# Side-chain substitutions in a nanobody against a cyanobacterial DUF4864 protein

A binder at this site must cover nonpolar side chains on strands and helices while accommodating the charged and polar groups between them. The target is a DUF4864 domain-containing protein from Cyanophyceae, and the binder is a nanobody. All structures and changes in binding described here are predictions, not measurements.

Target sequence: MGEHFLSEPALVPNSAQSAERSLSAADLAAIQTVITQQITAFQADEAAMAFSFASPEIQARFQTADQFMDMVRSEYPSVYRPQSVNFEAVEIVQGSPVQAVTLLGPAGQWVTAFYQMERQADDTWRIAGCILIPLPGETI

Starting nanobody: EVQLVESGGGQVETGGSLRLSCQASGSILSFFLVAWFRQRPGKEREFVATITIGRGSTTYGSSVKGRFTISRDNAKSTVYLQMNSLKPEDTAVYYCYAARGFDRSWGQGTQVTVSS

Co-folded model of the target and the binder:
Amino acid sequence: MGEHFLSEPALVPNSAQSAERSLSAADLAAIQTVITQQITAFQADEAAMAFSFASPEIQARFQTADQFMDMVRSEYPSVYRPQSVNFEAVEIVQGSPVQAVTLLGPAGQWVTAFYQMERQADDTWRIAGCILIPLPGETI
Amino acid sequence: EVQLVESGGGQVETGGSLRLSCQASGSILSFFLVAWFRQRPGKEREFVATITIGRGSTTYGSSVKGRFTISRDNAKSTVYLQMNSLKPEDTAVYYCYAARGFDRSWGQGTQVTVSS
């Protein structure tokens, strides 16, 4: 505790806080592109390509593209083989964008995927998480 | 490892109200969202409500919309489900669910029984 504000000399708060300052239209488009490219890679069974869109933390956790792909096939069927993909609003959660995407799954089930997005040092985007909620679109 | 503990279940008459709580052992801010699911007798687990941890955006299952309200208290690491106008078909075990990255955590569940 020697360094008062520092507590943080590493200091700086976790840095994703900057996302509260808004996302540009280019950022929103880039996020959608990354998600679309990963889904396309799943549809083509290109494990290495699909894995390349995951954040470094996710890559370290799953270790290989094949292990990641196996998890996706078993736990994320609507992302692995969607019949339709509809992008919804983006919300900032603790400085990180969360992109909601409504998917029609391979068995005709509607789900919403919440993609946690992570900006990289080179200004590209990666997927740091994805949660499926079995929600049909709530439209009248 | 984060643990989720539900509480607030019990027996209530039709038309009554209950408030469920889901408390996380660590900071709830480590998740993108928290949700409630339920499992009615003889049925598969089904979605009830979700709340994002940032702005608090909410979504509800069609059978509970207008009757149930999900909310959060980040300082207490707790998510609530206020259940009003309860019906016998709301009888179920209610589970808290939270997600971060590709990790999913489930609570042990709390029983809600709505008598006619």

Numbering is sequential along each chain and follows no antibody scheme. Each step substitutes nanobody residues in the running best, initially the starting design, and is compared with it.

## 1. Positions 32 and 102

With F to Y at position 32 (CDR1) and F to R at position 102 (CDR3), the modelled interface deteriorates sharply. F32 originally rests on target Q116 and I131, and F102 on target I58, M71, Y76, G129 and C130. The variant has no reliable placement. A charge in that largely nonpolar pocket is a plausible cause, although the added hydroxyl may contribute.

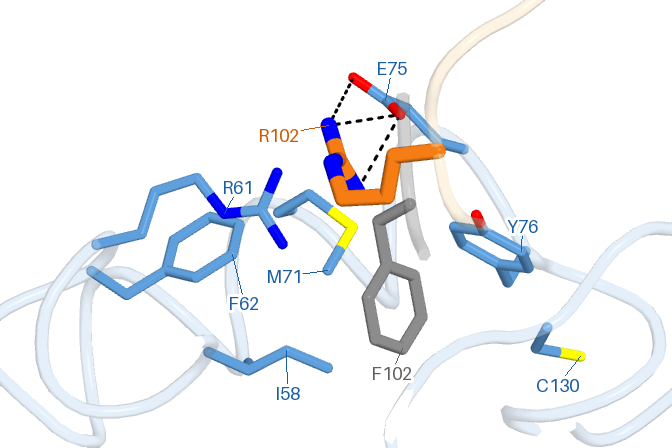
F to R at position 102, with the old side chain gray, the new one orange, and target residues including I58, M71 and Y76 blue. These views use one predicted model apiece and draw its polar contacts as dashes; the discussion ignores those that don't recur across predictions.

## 2. Positions 32 and 33

Substituting F to W at position 32 and L to Y at position 33 makes the modelled interface deteriorate. Both original CDR1 side chains lie against target strands, with L33 on F114. No dependable binding geometry emerges, perhaps because the larger rings crowd this surface.

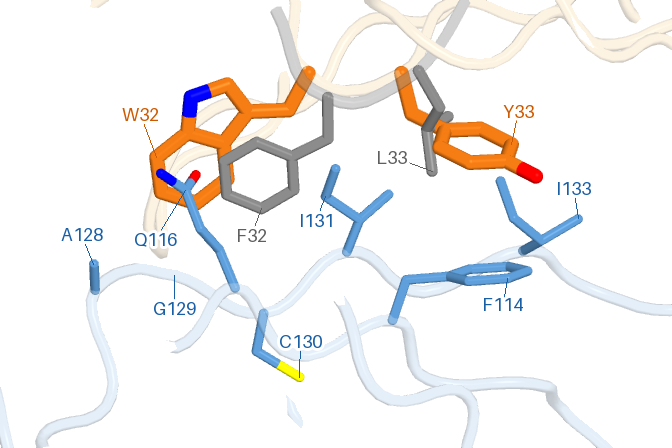
F to W at position 32 and L to Y at position 33, with target F114, Q116 and I131.

## 3. Positions 30 and 59

The modelled interface improves with S to R at position 30 (CDR1) and T to M at position 59 (CDR2). R30, like the serine, only grazes target Q94. M59 brushes target T112 and L135, where threonine had no lasting contact. The nanobody shifts, separating its F32 from target Q116 and its T52 from target E91. These contacts do not explain the gain, but both substitutions enter the running best.

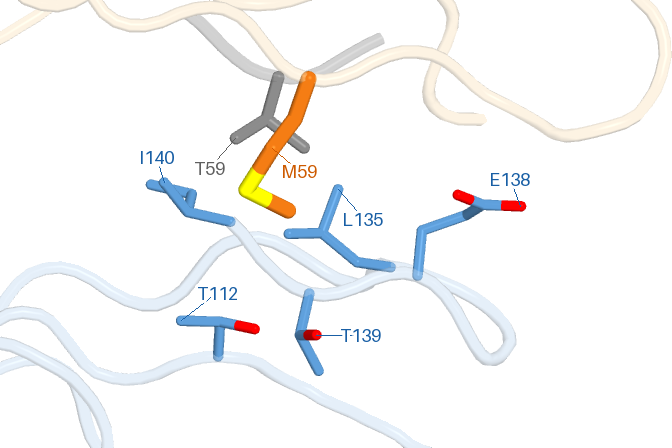
T to M at position 59, with target T112 and L135.

## 4. Positions 33 and 103

L to G at position 33 and D to S at position 103 (CDR3) cause a large deterioration of the modelled interface. In the running best, L33 covers target F114, I131 and I133, while D103 forms a salt bridge with target R61. The variant cannot be placed reliably. It lacks both the nonpolar side chain and the negative charge, and either loss could matter.

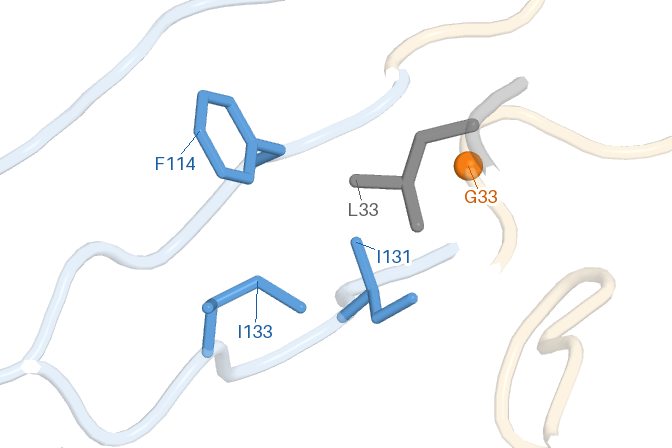
L to G at position 33, with target F114, I131 and I133.

## 5. Positions 29 and 33

For L to R at position 29 (CDR1) with L to V at position 33, the modelled interface deteriorates severely. The backbone of L29 had hydrogen-bonded to target Q94, but the variant's position is uncertain. Valine may be too short for the patch around target F114, or arginine may disturb the loop.

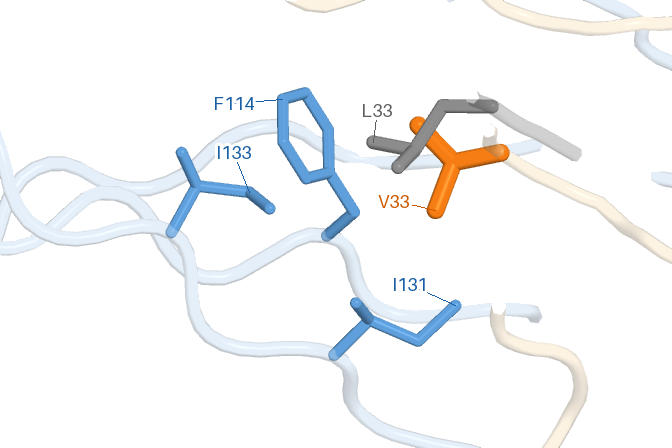
L to V at position 33, with target F114, I131 and I133.

## 6. Position 102

F to I at position 102 leaves the modelled interface essentially unchanged. Phenylalanine spans from target I58, M71 and Y76 to A128, G129 and C130, whereas isoleucine lies against I58 and R61. The nanobody shifts, bringing its M59 onto target F114, which may compensate. The ring thus appears replaceable here, although the running best keeps F102.

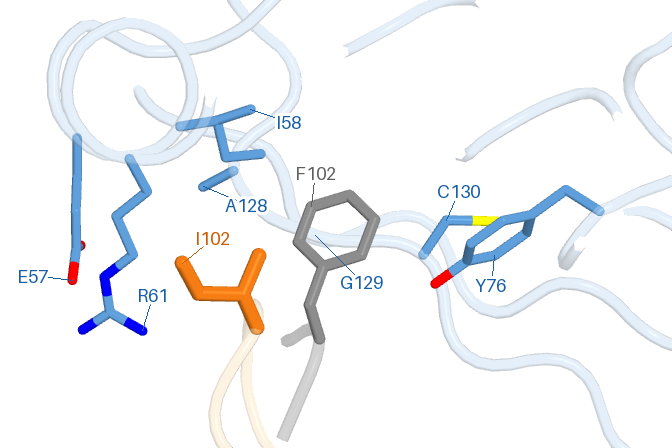
F to I at position 102, with target I58, R61 and Y76.

## 7. Position 103

After D to Q at position 103, the modelled interface deteriorates. The salt bridge to target R61 gives way to a glancing contact, although nanobody T52 regains its hydrogen bond to target E91. A neutral amide probably cannot replace the charge pairing in this orientation.

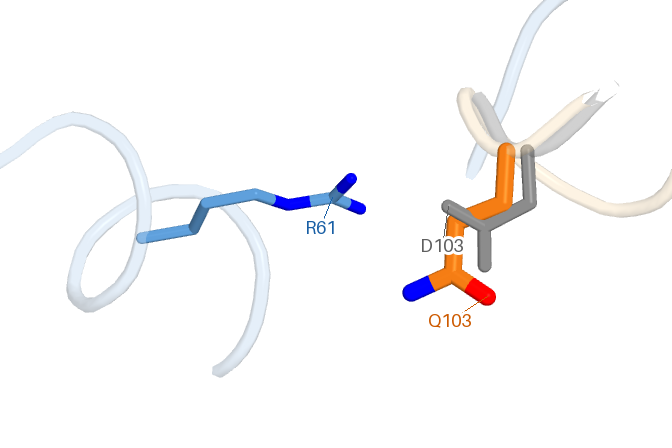
D to Q at position 103, with target R61.

## 8. Positions 33 and 100

Combining L to I at position 33 with R to L at position 100 (CDR3), the variant shows a deterioration of the modelled interface. As the nanobody shifts, I33 keeps target F114 and I131 but misses I133. L100 gives up arginine's hydrogen bond to target Q94 and only skims target R61. Either loss could be responsible.

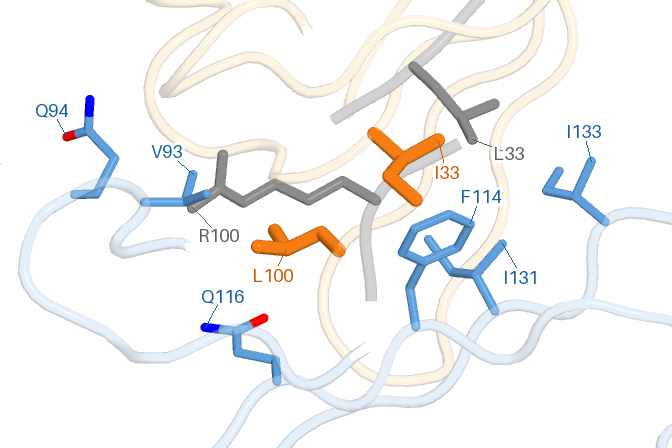
L to I at position 33 and R to L at position 100, with target Q94, F114, I131 and I133.

## 9. Positions 57 and 100

The modelled interface deteriorates with S to T at position 57 (CDR2) and R to E at position 100. Either residue at 57 sits at the fringe of target E91. E100 loses the bond to target Q94 and finds no steady partner, a possible cost of reversing the charge. A shift brings nanobody F32, M59 and Y97 onto target Q116, F114 and I131, respectively, evidently without compensating.

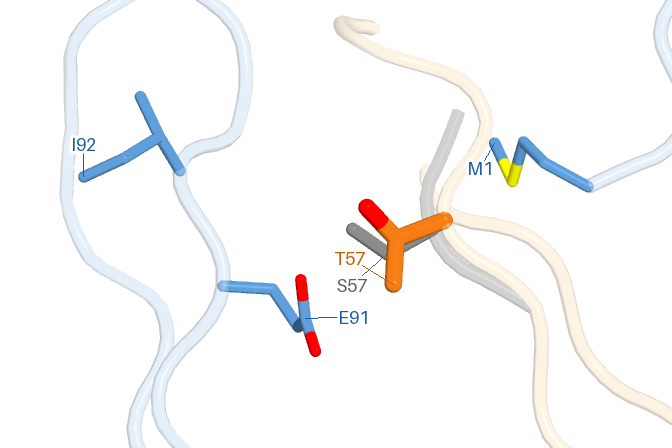
S to T at position 57, with the old binder laid onto the new pose, near target E91 and I92.

## 10. Positions 57 and 102

When S to H at position 57 accompanies F to V at position 102, the modelled interface deteriorates markedly. No trustworthy complex is obtained. Valine may underfill the pocket by target I58, but since isoleucine is tolerated there, the bulkier histidine near target E91 is also suspect.

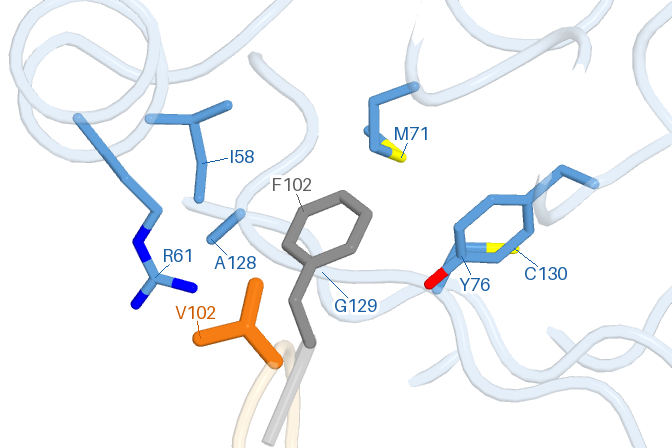
F to V at position 102, with the variant laid onto the earlier design's pose, near target I58, M71 and Y76.

## 11. Position 103

D to P at position 103 produces a steep deterioration of the modelled interface. Proline cannot form the salt bridge to target R61, and the variant has no well-defined orientation. Because glutamine costs less, proline's restricted backbone probably also distorts CDR3.

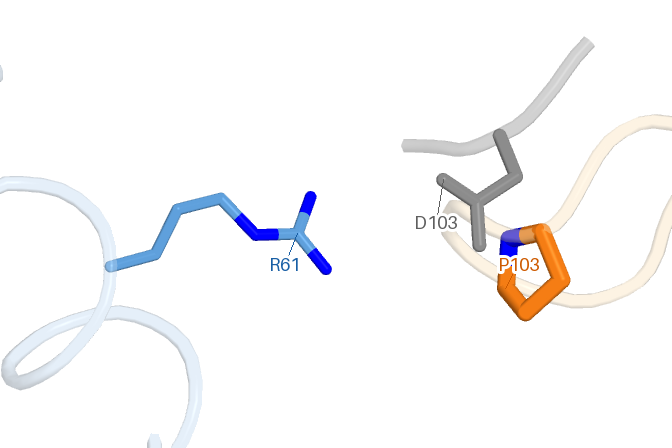
D to P at position 103, with target R61.

## 12. Positions 54 and 100

With G to P at position 54 (CDR2) and R to L at position 100, the modelled interface improves. P54 rests on target V93, where glycine had no persistent contact, and L100 exchanges the bond to target Q94 for packing against target Q116. The nanobody shifts: its F32 and T52 meet target E91, with T52 hydrogen-bonding again. The salt bridges from nanobody D103 to target R61 and from nanobody R104 to target E75 disappear.

Closer packing along the strands may outweigh those losses. Both substitutions are carried forward, but neither can be credited alone, and L100 also appears in step 8 with the opposite outcome.

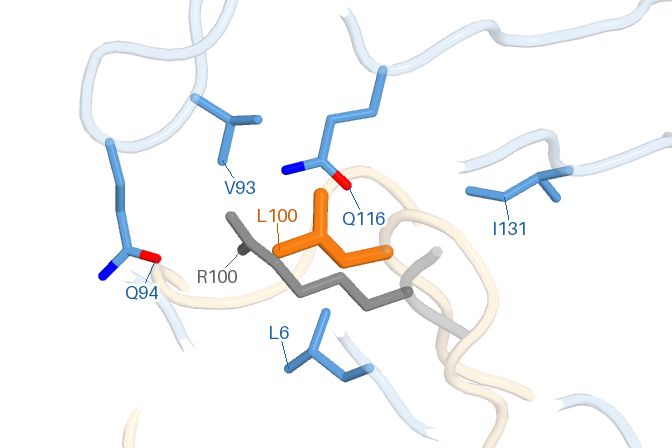
R to L at position 100, with target V93, Q94 and Q116.

## 13. Position 59

Reverting M to T at position 59 improves the modelled interface. Methionine had come to lie on target I133 and L135, while threonine makes no sustained contact. Nanobody L100 now reaches target V93, and F102 trades target Y76 for F62. The smaller residue may let CDR3 settle more favorably, and T59 joins the running best.

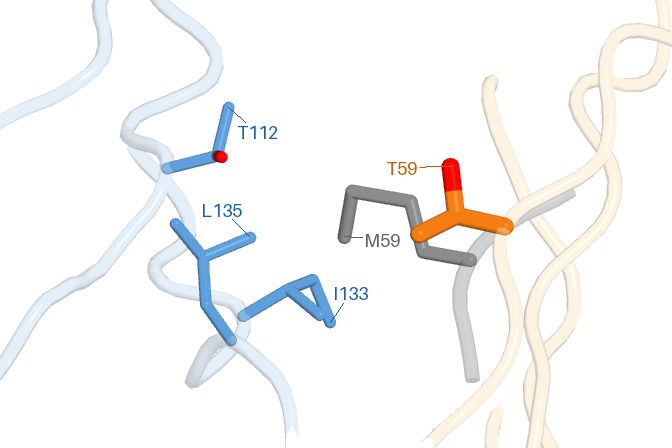
M to T at position 59, with target T112, I133 and L135.

## 14. Position 103

The modelled interface holds about level with D to N at position 103. Neither residue engages the target steadily. Unlike in step 7, there is no salt bridge to lose, which probably makes the charge dispensable. D103 stays.

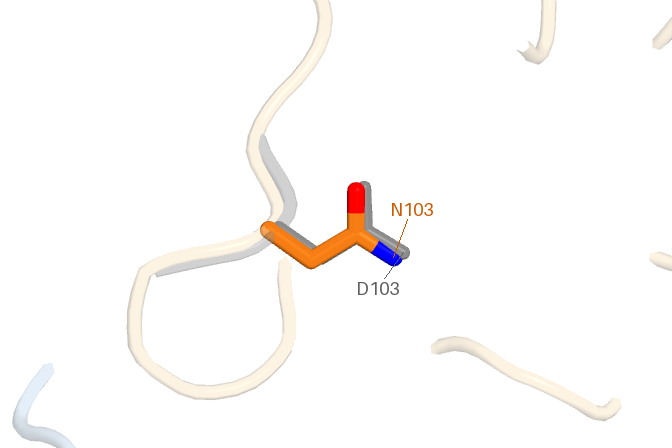
D to N at position 103, with no target residue close enough to be drawn.

## 15. Position 101

G to S at position 101 (CDR3) makes the modelled interface deteriorate. Glycine lightly contacts target Q116, G129, C130 and I131. Serine hydrogen-bonds to the backbone of target A128, and nanobody F47 gains target P136. The added contacts do not explain the decline; the loop may need glycine's small size or backbone freedom.

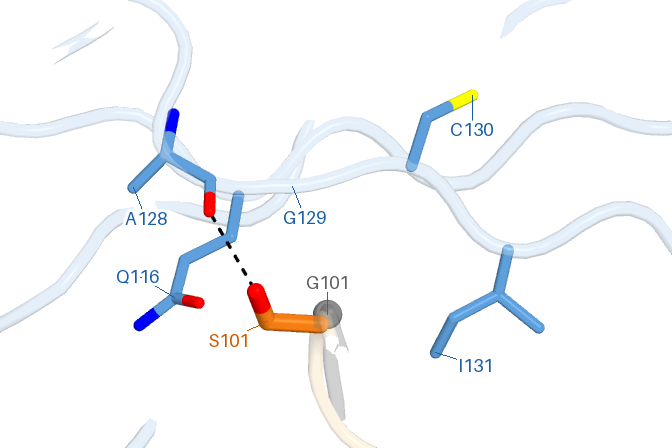
G to S at position 101, with target Q116, A128 and C130.

## The resulting design

The best design is that of step 13, with a confidently modelled interface far better than the starting one. It carries S to R at position 30, G to P at position 54 and R to L at position 100.

Final nanobody: EVQLVESGGGQVETGGSLRLSCQASGSILRFFLVAWFRQRPGKEREFVATITIPRGSTTYGSSVKGRFTISRDNAKSTVYLQMNSLKPEDTAVYYCYAALGFDRSWGQGTQVTVSS

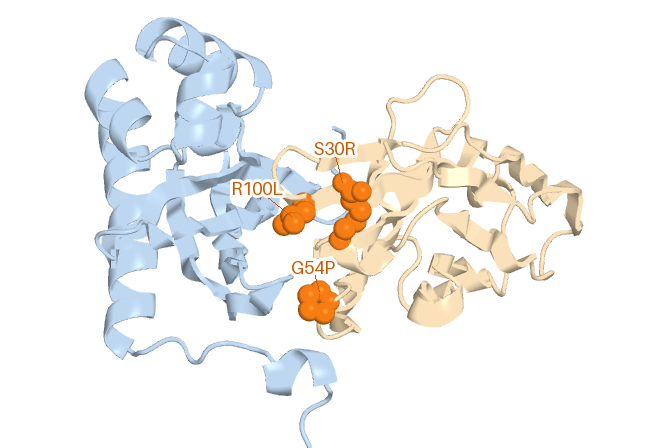
The final complex, with the target pale blue, the binder pale orange and side chains that differ from the start as orange spheres.

## What the target wants

The predictions favor nonpolar coverage of the target's strands. Nanobody F32 and L33 cover target V98, F114, I131 and I133, supported by F47, Y97 and A99, with F37 on target P134. Nanobody P54 and L100 cover target V93. Position 102 appears to suit a sizeable hydrophobic residue, phenylalanine or isoleucine, against the target's helical I58 and R61.

Polar groups complete the modelled fit. Nanobody T52 and the R55 backbone hydrogen-bond to target E91, and nanobody R104 to target Y76 and the C130 backbone. An acid at position 103 seems useful only while it pairs with target R61.

In the final orientation, the predictions favor threonine over methionine at 59 and glycine over serine at 101. They argue against proline at 103 and, less certainly because these substitutions came in pairs, against replacing L33, enlarging F32, or placing glutamate at 100 or arginine at 102.